The starting design is a 123-residue nanobody directed at an AlpA family phage regulatory protein. All structures here are computational predictions, and every outcome is calculated from the modelled interface rather than measured.

Target sequence: MAKETIPTSGMIRPKRLAELLGVSESTIWRKAKNGTLPRPVKLSERVAAFDAVEINRWLAERREVA

Starting nanobody: QLQLQESGPGLVKPSETLSLTCTVSGGSVSSRGSIWGWIRQPPGKGLEWIGHIFFSGSTYYNPSLENRVTISVDTSKNQFSLKLSSVTAADTAVYYCARISFSDYSPGYEYYRGQGTLVTVSS

The predicted pose of the binder on its target:
């Protein structure tokens, strides 16, 4: 049983984000590419991750109502 | 089809805990890929998100409310709930429960929201 809170700041690795959203890691990359999720941040030439603040802000924006 | 319905007291006294329940029908609160959330709209203001709970049980709360918020799931009743402690008049708002879900098999996401329930904080 996972008893954890999504970080309010810091970086979320693609595998962890996939676990949180209930999709495959390849789906995370596909959704980032097509704009369904924010783009990842490059931490180094071979390492990328998602900004926790940006992800949570993006999720919150989906709930705005006209 | 999926439906969400908020329930709970419409009046809460200052310093007490606001407690709301969202009943889910036409789907499971444990559904893979689901993110269950609470949002609110104070009178004359825009929407403010409160927090989310993921199908895994992981939670994320708005930092401005973080230490007063608890969101939880009751799978046996197919419900999720909000507790907001130490309320003041500033917490008067229409409260909505919501679902966002993602899938490996669709290009976007799905979003459902309840009709909302007014909670007034007053003596």
């Amino acid at each position: 049983m996972a008893k954890e809170t999504i970080p309010t700041s810091g970086m979320i690795r693609p595998k962890r984000l996939a676990e949180l959203l209930g999709v495959s890691e390849s789906t995370i990359w596909r959704k980032a590419k097509n704009g369904t999720l924010p783009r990842p941040v490059k931490l180094s030439e071979r390492v990328a991750a998602f900004d926790a603040v940006e992800i949570n802000r993006w999720l919150a924006e989906r709930r705005e109502v006209a | 089809q999926l439906q969400l319905q908020e329930s709970g007291p419409g009046l809460v006294k200052p310093s007490e805990t606001l407690s709301l329940t969202c009943t889910v029908s036409g789907g499971s609160v444990s559904s893979r890929g689901s993110i269950w959330g609470w949002i609110r709209q104070p009178p004359g203001k825009g929407l403010e998100w409160i927090g989310h709970i993921f199908f895994s049980g992981s939670t994320y709360y708005n930092p401005s409310l973080e230490n007063r918020v608890t969101i939880s799931v009751d799978t046996s009743k197919n419900q999720f709930s909000l507790k907001l402690s130490s309320v003041t008049a500033a917490d008067t708002a229409v409260y909505y429960c919501a679902r966002i879900s993602f899938s490996d098999y669709s290009p976007g996401y799905e979003y459902y929201r309840g009709q909302g329930t007014l909670v007034t904080v007053s003596s």

Numbering is sequential along each chain and follows no antibody scheme. In the nanobody's CDR3 loop, F102 lies among target L21, K31, T36, L37, W58 and L59, while D104 hydrogen-bonds to target S24 and T27. In CDR2, F54 rests on target I6, L20 and L21, and Y60 on target I6, T8 and N56. CDR1 meets target L21 and G22.

## Step 1: position 37

Our model suggests that G to Y at position 37 does not appreciably affect recognition of the target. The CDR1 glycine has no stable contact, whereas tyrosine lies against target L59 and hydrogen-bonds to its backbone. Why these additions bring no benefit is unclear. The starting design remains the incumbent, the best design so far.

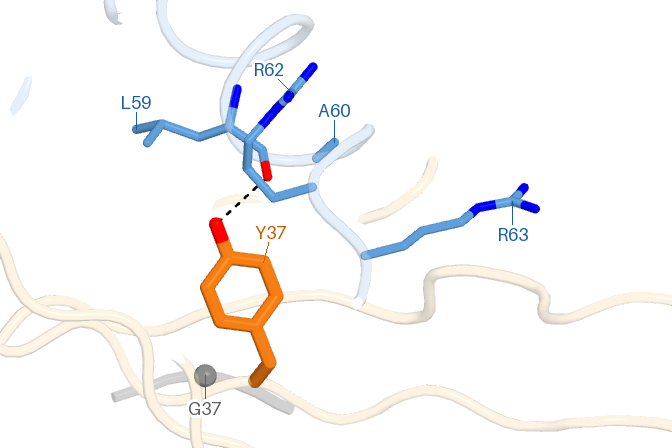
G to Y at position 37 near target L59, A60 and R62, with the old side chain gray, the new one orange and target residues blue. Only one of the repeated predictions is pictured each time, with dashes for its possible hydrogen bonds; the description keeps to bonds found in a majority of the models.

## Step 2: position 60

For Y to S at position 60, essentially no change in binding is predicted. Serine keeps the contact with target I6 and exchanges packing against target N56 for a hydrogen bond, while binder P63 takes over the contact with target T8. These gains plausibly offset the missing ring. The replacement is not retained.

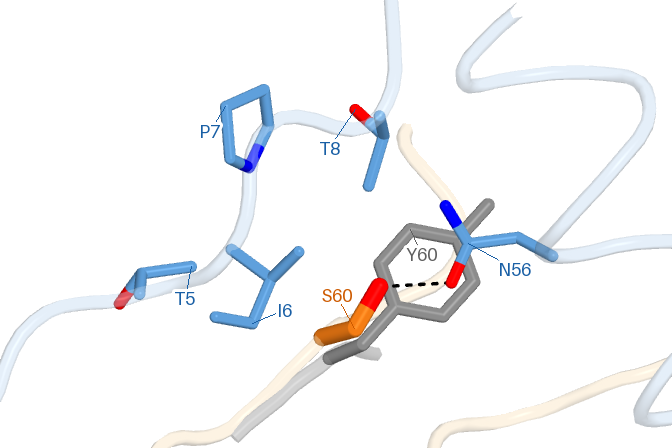
Y to S at position 60, with target I6, T8 and N56.

## Step 3: positions 54 and 103

With F to Q at position 54 and S to W at position 103, predicted binding suffers. F54 had covered target I6, L20 and L21, and the S103 backbone had bonded to target K31; the variant cannot be placed reliably. Either a polar amide on that hydrophobic patch or a bulky indole in CDR3 could be responsible, and neither is kept.

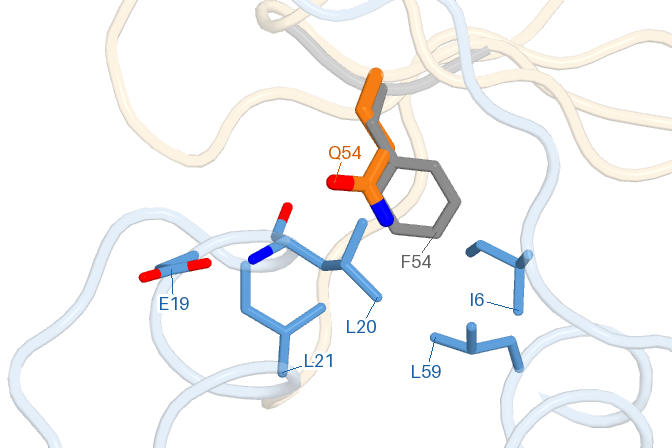
F to Q at position 54, overlaid on the earlier pose, with target I6, L20 and L21.

## Step 4: position 104

D to W at position 104, when placed in the incumbent, shifts modelled binding unfavorably. Aspartate touches target V23 and hydrogen-bonds to S24 and T27, where a target loop runs into a helix. Tryptophan cannot accept hydrogen bonds as a carboxylate does, which may explain why no dependable binding mode emerges. D104 stays.

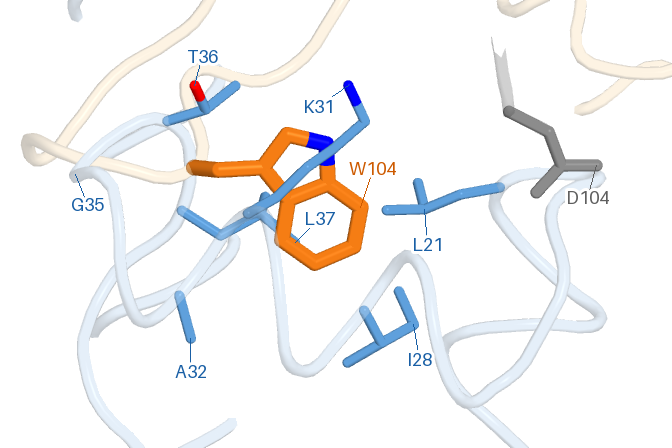
D to W at position 104, overlaid on the earlier pose, with target I28, K31 and L37.

## Step 5: positions 57 and 104

Our model suggests that G to Y at position 57 with D to L at position 104 hinders recognition. Binder G57 has no persistent contact to lose, but leucine removes the carboxylate that engages target S24 and T27. That loss is a plausible cause, although the variant's placement is uncertain and the tyrosine may contribute. Both are discarded.

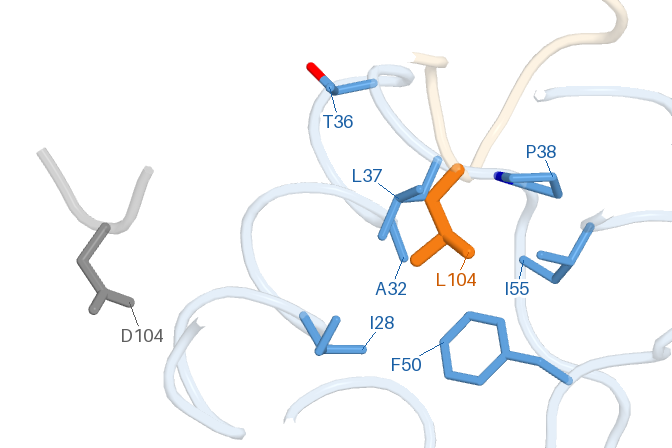
D to L at position 104, overlaid on the earlier pose, with target I28, A32 and L37.

## Step 6: positions 55 and 104

For F to N at position 55 with D to E at position 104, the prediction is a decrease in binding. Asparagine removes the ring resting on target G22, and glutamate keeps the charge but may overreach target S24 and T27. The variant has no well-defined pose, and the two effects cannot be separated here. The incumbent stands.

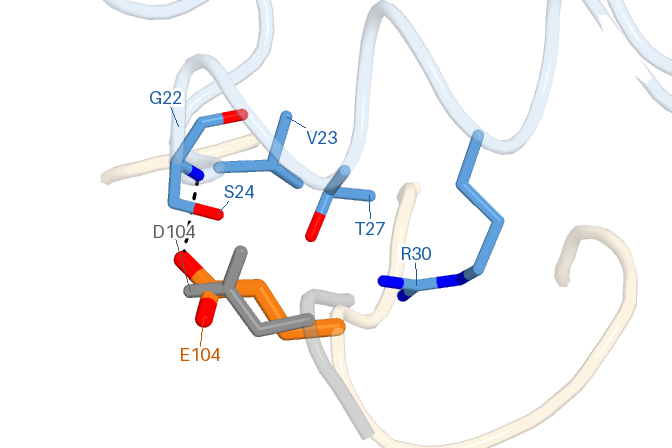
D to E at position 104, with target S24, T27 and R30.

## Step 7: position 107

With P to D at position 107, predicted binding improves. Proline offers only backbone hydrogen bonds, to target N34 and T36. Aspartate keeps the latter and adds a salt bridge to R30 on a target helix. Pairing with this positive charge apparently outweighs the lost bond, and D107 enters the incumbent.

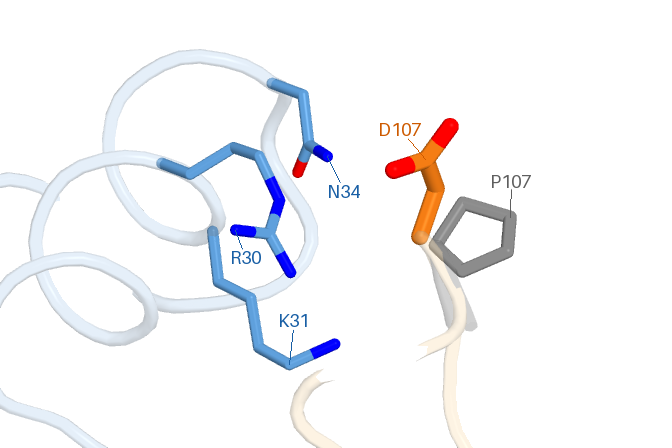
P to D at position 107, with target R30, K31 and N34.

## Step 8: position 60

Y to H at position 60, introduced into the incumbent, sharply weakens computed binding. The tyrosine's contacts with target I6, T8 and N56 give way to an unresolved arrangement. Since the smaller serine was tolerated in step 2, lost bulk alone does not explain this result. Y60 is kept.

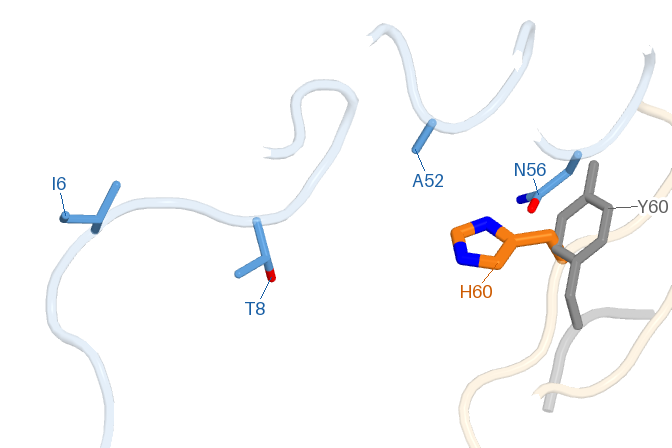
Y to H at position 60, with target I6, T8, A52 and N56.

## Step 9: positions 58 and 100

Our model suggests that S to A at position 58 with I to V at position 100 greatly enhances recognition. Serine only grazes target E4, R16 and L20, and alanine just the last two. Valine, one carbon smaller than isoleucine, keeps target L59 but releases R62.

The wider interface rearranges. Binder L47 gains target E61, and binder Y109 trades target R62 for T36 and a hydrogen bond to the R63 backbone. Binder W49 and Y60 leave target A60 and N56, respectively. Smaller side chains may let the nanobody settle differently, though neither replacement can be credited alone. Both are carried forward.

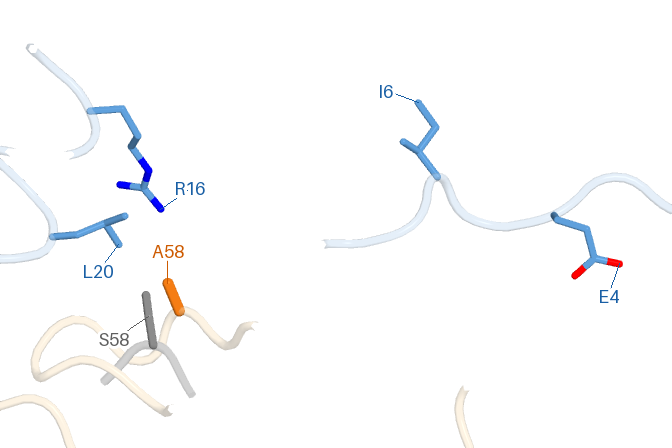
S to A at position 58, with target E4, R16 and L20.

## Step 10: positions 35 and 102

For I to L at position 35 with F to I at position 102, a large decrease in binding is predicted. Both original residues contact target L21 and L59, and F102 also reaches target K31, T36 and L37. The variant stays hydrophobic yet finds no convincing pose, suggesting that shape matters at one or both positions. Neither replacement is adopted.

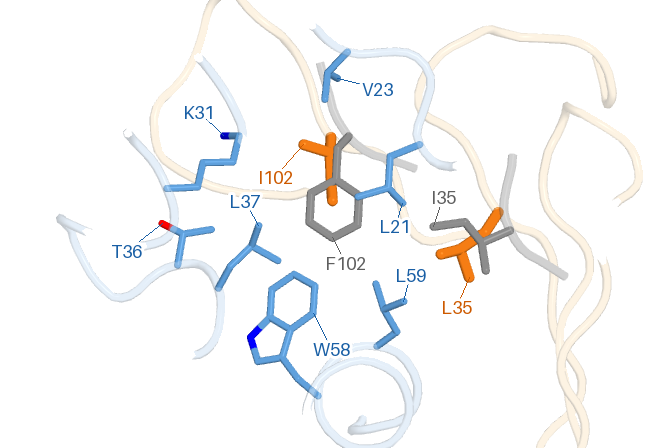
I to L at position 35 and F to I at position 102, with target L21, L37 and L59.

## Step 11: position 55

With F to N at position 55 alone, modelled binding suffers severely. Phenylalanine lies against target L20 and G22, whereas asparagine holds no lasting contact. Binder L47, F54 and P63 also lose target E61, L59 and V53, respectively, so the ring may help seat the wider interface. F55 remains.

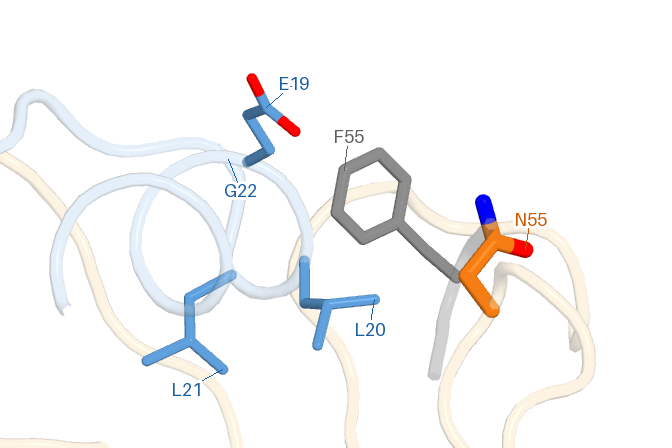
F to N at position 55, with target E19, L20 and G22.

## Step 12: positions 100 and 107

V to I at position 100 and D to P at position 107, placed together in the incumbent, shift predicted binding strongly for the worse. The salt bridge to target R30 disappears, isoleucine reaches beyond target L59 to R62 and R63, and binder I39, L47 and W49 lose target A60, E61 and V53. This rejected variant differs from the start only by A58, so that alanine alone appears insufficient for the accumulated gains.

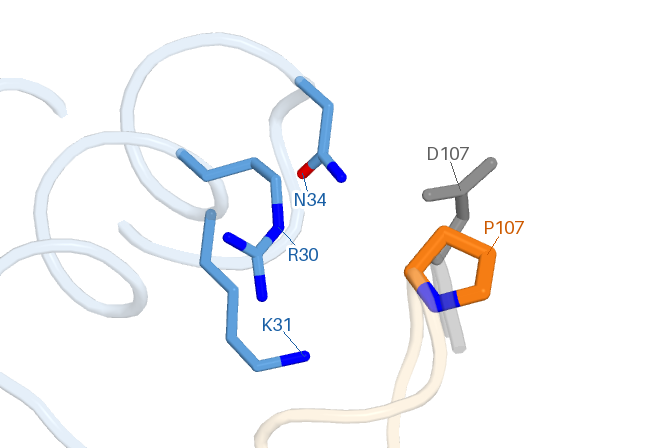
D to P at position 107, with target R30, K31 and N34.

## Step 13: position 102

Our model suggests that F to N at position 102 greatly hinders recognition. Phenylalanine sits among target L21, L37 and L59, flanked by K31 and T36; with asparagine, the complex cannot be modelled with confidence. A small polar amide probably fills this leucine-lined site poorly, and F102 is retained.

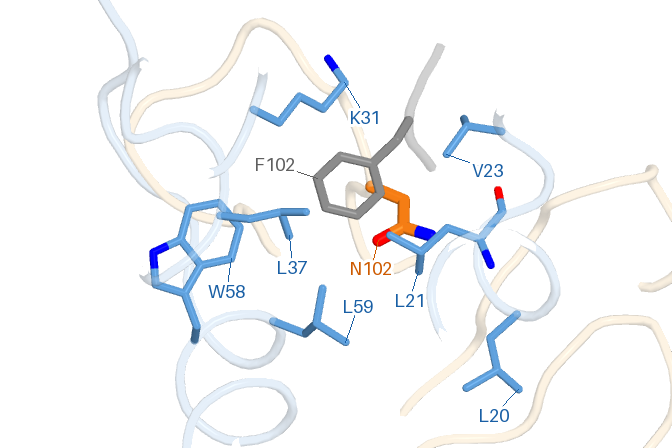
F to N at position 102, overlaid on the earlier pose, with target L21, L37 and L59.

## Step 14: positions 33 and 106

For G to L at position 33 with S to W at position 106, the computed change in binding is a steep decrease. G33 lightly brushes target L21 and G22, and the S106 backbone hydrogen-bonds to target R30 and K31. Added bulk could distort either loop, but no reliable pose shows which. The incumbent is unchanged.

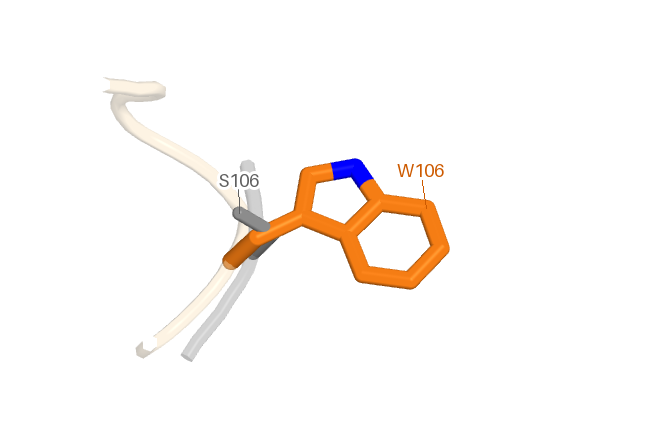
S to W at position 106, with no target residue near enough to be drawn.

## Step 15: position 60

With Y to S at position 60 in the present incumbent, predicted binding suffers greatly. Tyrosine now contacts target I12, L20 and A52. Serine instead touches target I6 and bonds to N56, as in step 2, while binder H52 loses its hold on N56 and binder W49 moves off target V53. The same replacement is probably costlier now because the ring has acquired different partners. Y60 stays.

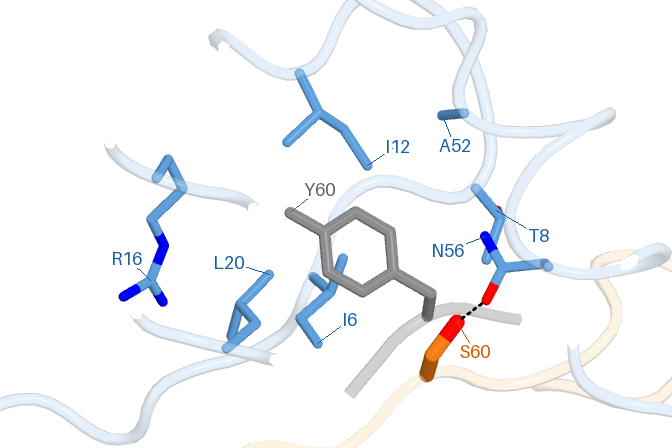
Y to S at position 60, with target I12, L20, A52 and N56.

## Step 16: position 111

Y to F at position 111, introduced into the incumbent, markedly lowers expected binding. Tyrosine lies along target A60, E61 and R62, hydrogen-bonding to the A60 backbone and, through its own backbone, to R62. Phenylalanine makes neither bond and shifts to target R62 and R63, while framework contacts with target V53 and E61 vanish. The hydroxyl seems to fix the ring in place, and Y111 is kept.

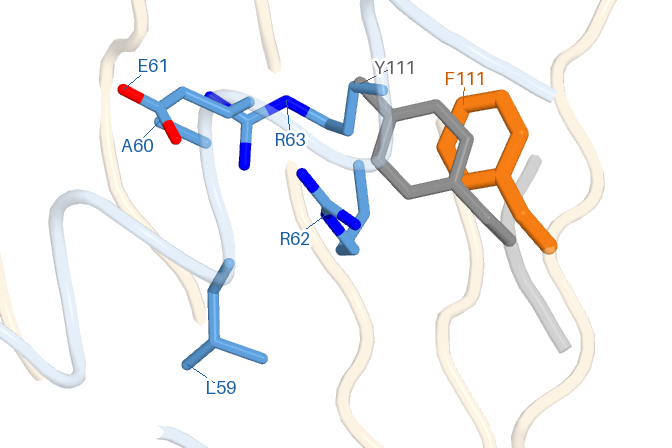
Y to F at position 111, with target A60, E61, R62 and R63.

## Step 17: position 33

Our model suggests that G to L at position 33 alone severely hinders recognition. Glycine's faint contact with target L21 and G22 gives way to an uncertain pose. There may be no room for leucine, or CDR1 may need glycine's backbone freedom. This rejected replacement could account for step 14, leaving the effect of W106 unknown.

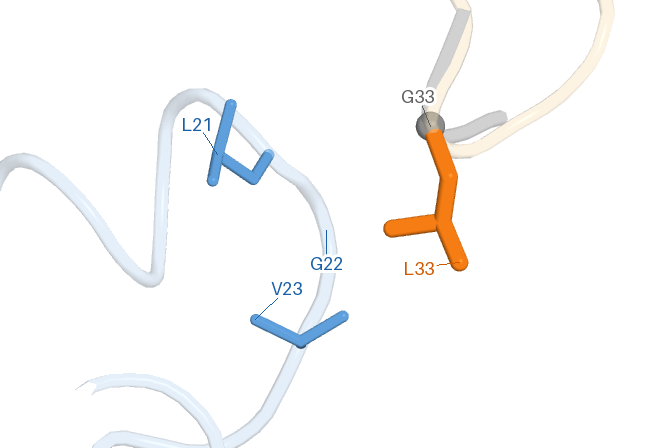
G to L at position 33, overlaid on the earlier pose, with target L21, G22 and V23.

## Step 18: position 55

For F to H at position 55, a decrease in binding is predicted. Histidine exchanges packing against target L20 and G22 for a hydrogen bond to the target's E19 backbone. The penalty is smaller than with asparagine, but both results suggest that this surface prefers a nonpolar ring. F55 is retained.

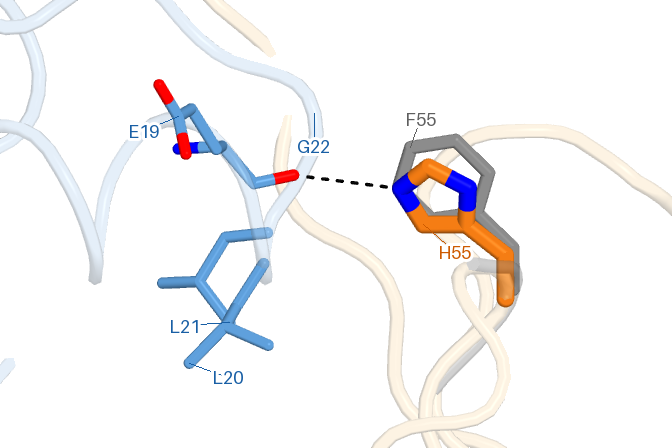
F to H at position 55, with target E19, L20 and G22.

## The final design and the target's preferences

The best design is that of step 9, carrying S to A at position 58, I to V at position 100 and P to D at position 107. It is predicted to bind far better than the start, with moderate confidence in the modelled interface.

Final nanobody: QLQLQESGPGLVKPSETLSLTCTVSGGSVSSRGSIWGWIRQPPGKGLEWIGHIFFSGATYYNPSLENRVTISVDTSKNQFSLKLSSVTAADTAVYYCARVSFSDYSDGYEYYRGQGTLVTVSS

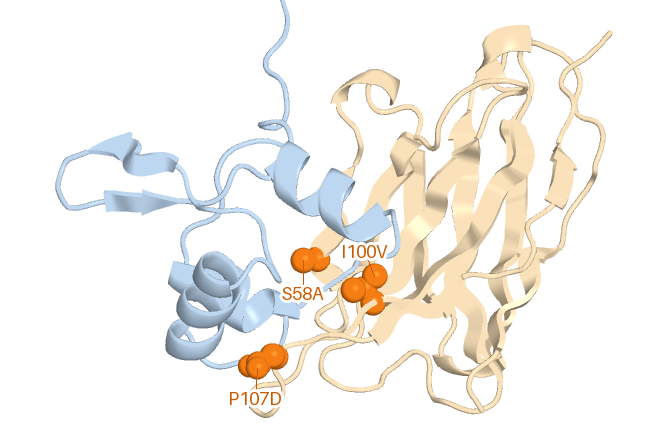
The final complex, with the target pale blue, the binder pale orange and side chains that differ from the start as orange spheres.

The predictions favor a binder that covers the target's leucines with well-fitted hydrophobic side chains: F102 among target L21, L37 and L59, supported by I35 and F54, with the rings of F55 and Y60 around target L20. The compact A58 and V100 are favored as a pair. Around this core, they favor precisely placed polar groups: D104 for target S24 and T27, D107 for target R30, and the Y111 hydroxyl for the target's A60 backbone.

They disfavor polar substitutes for F55 or F102, serine or histidine at position 60 in the final setting, leucine in place of G33, tryptophan in place of D104, and removal of the Y111 hydroxyl. They also caution that a replacement tolerated in one design may become costly once the interface shifts.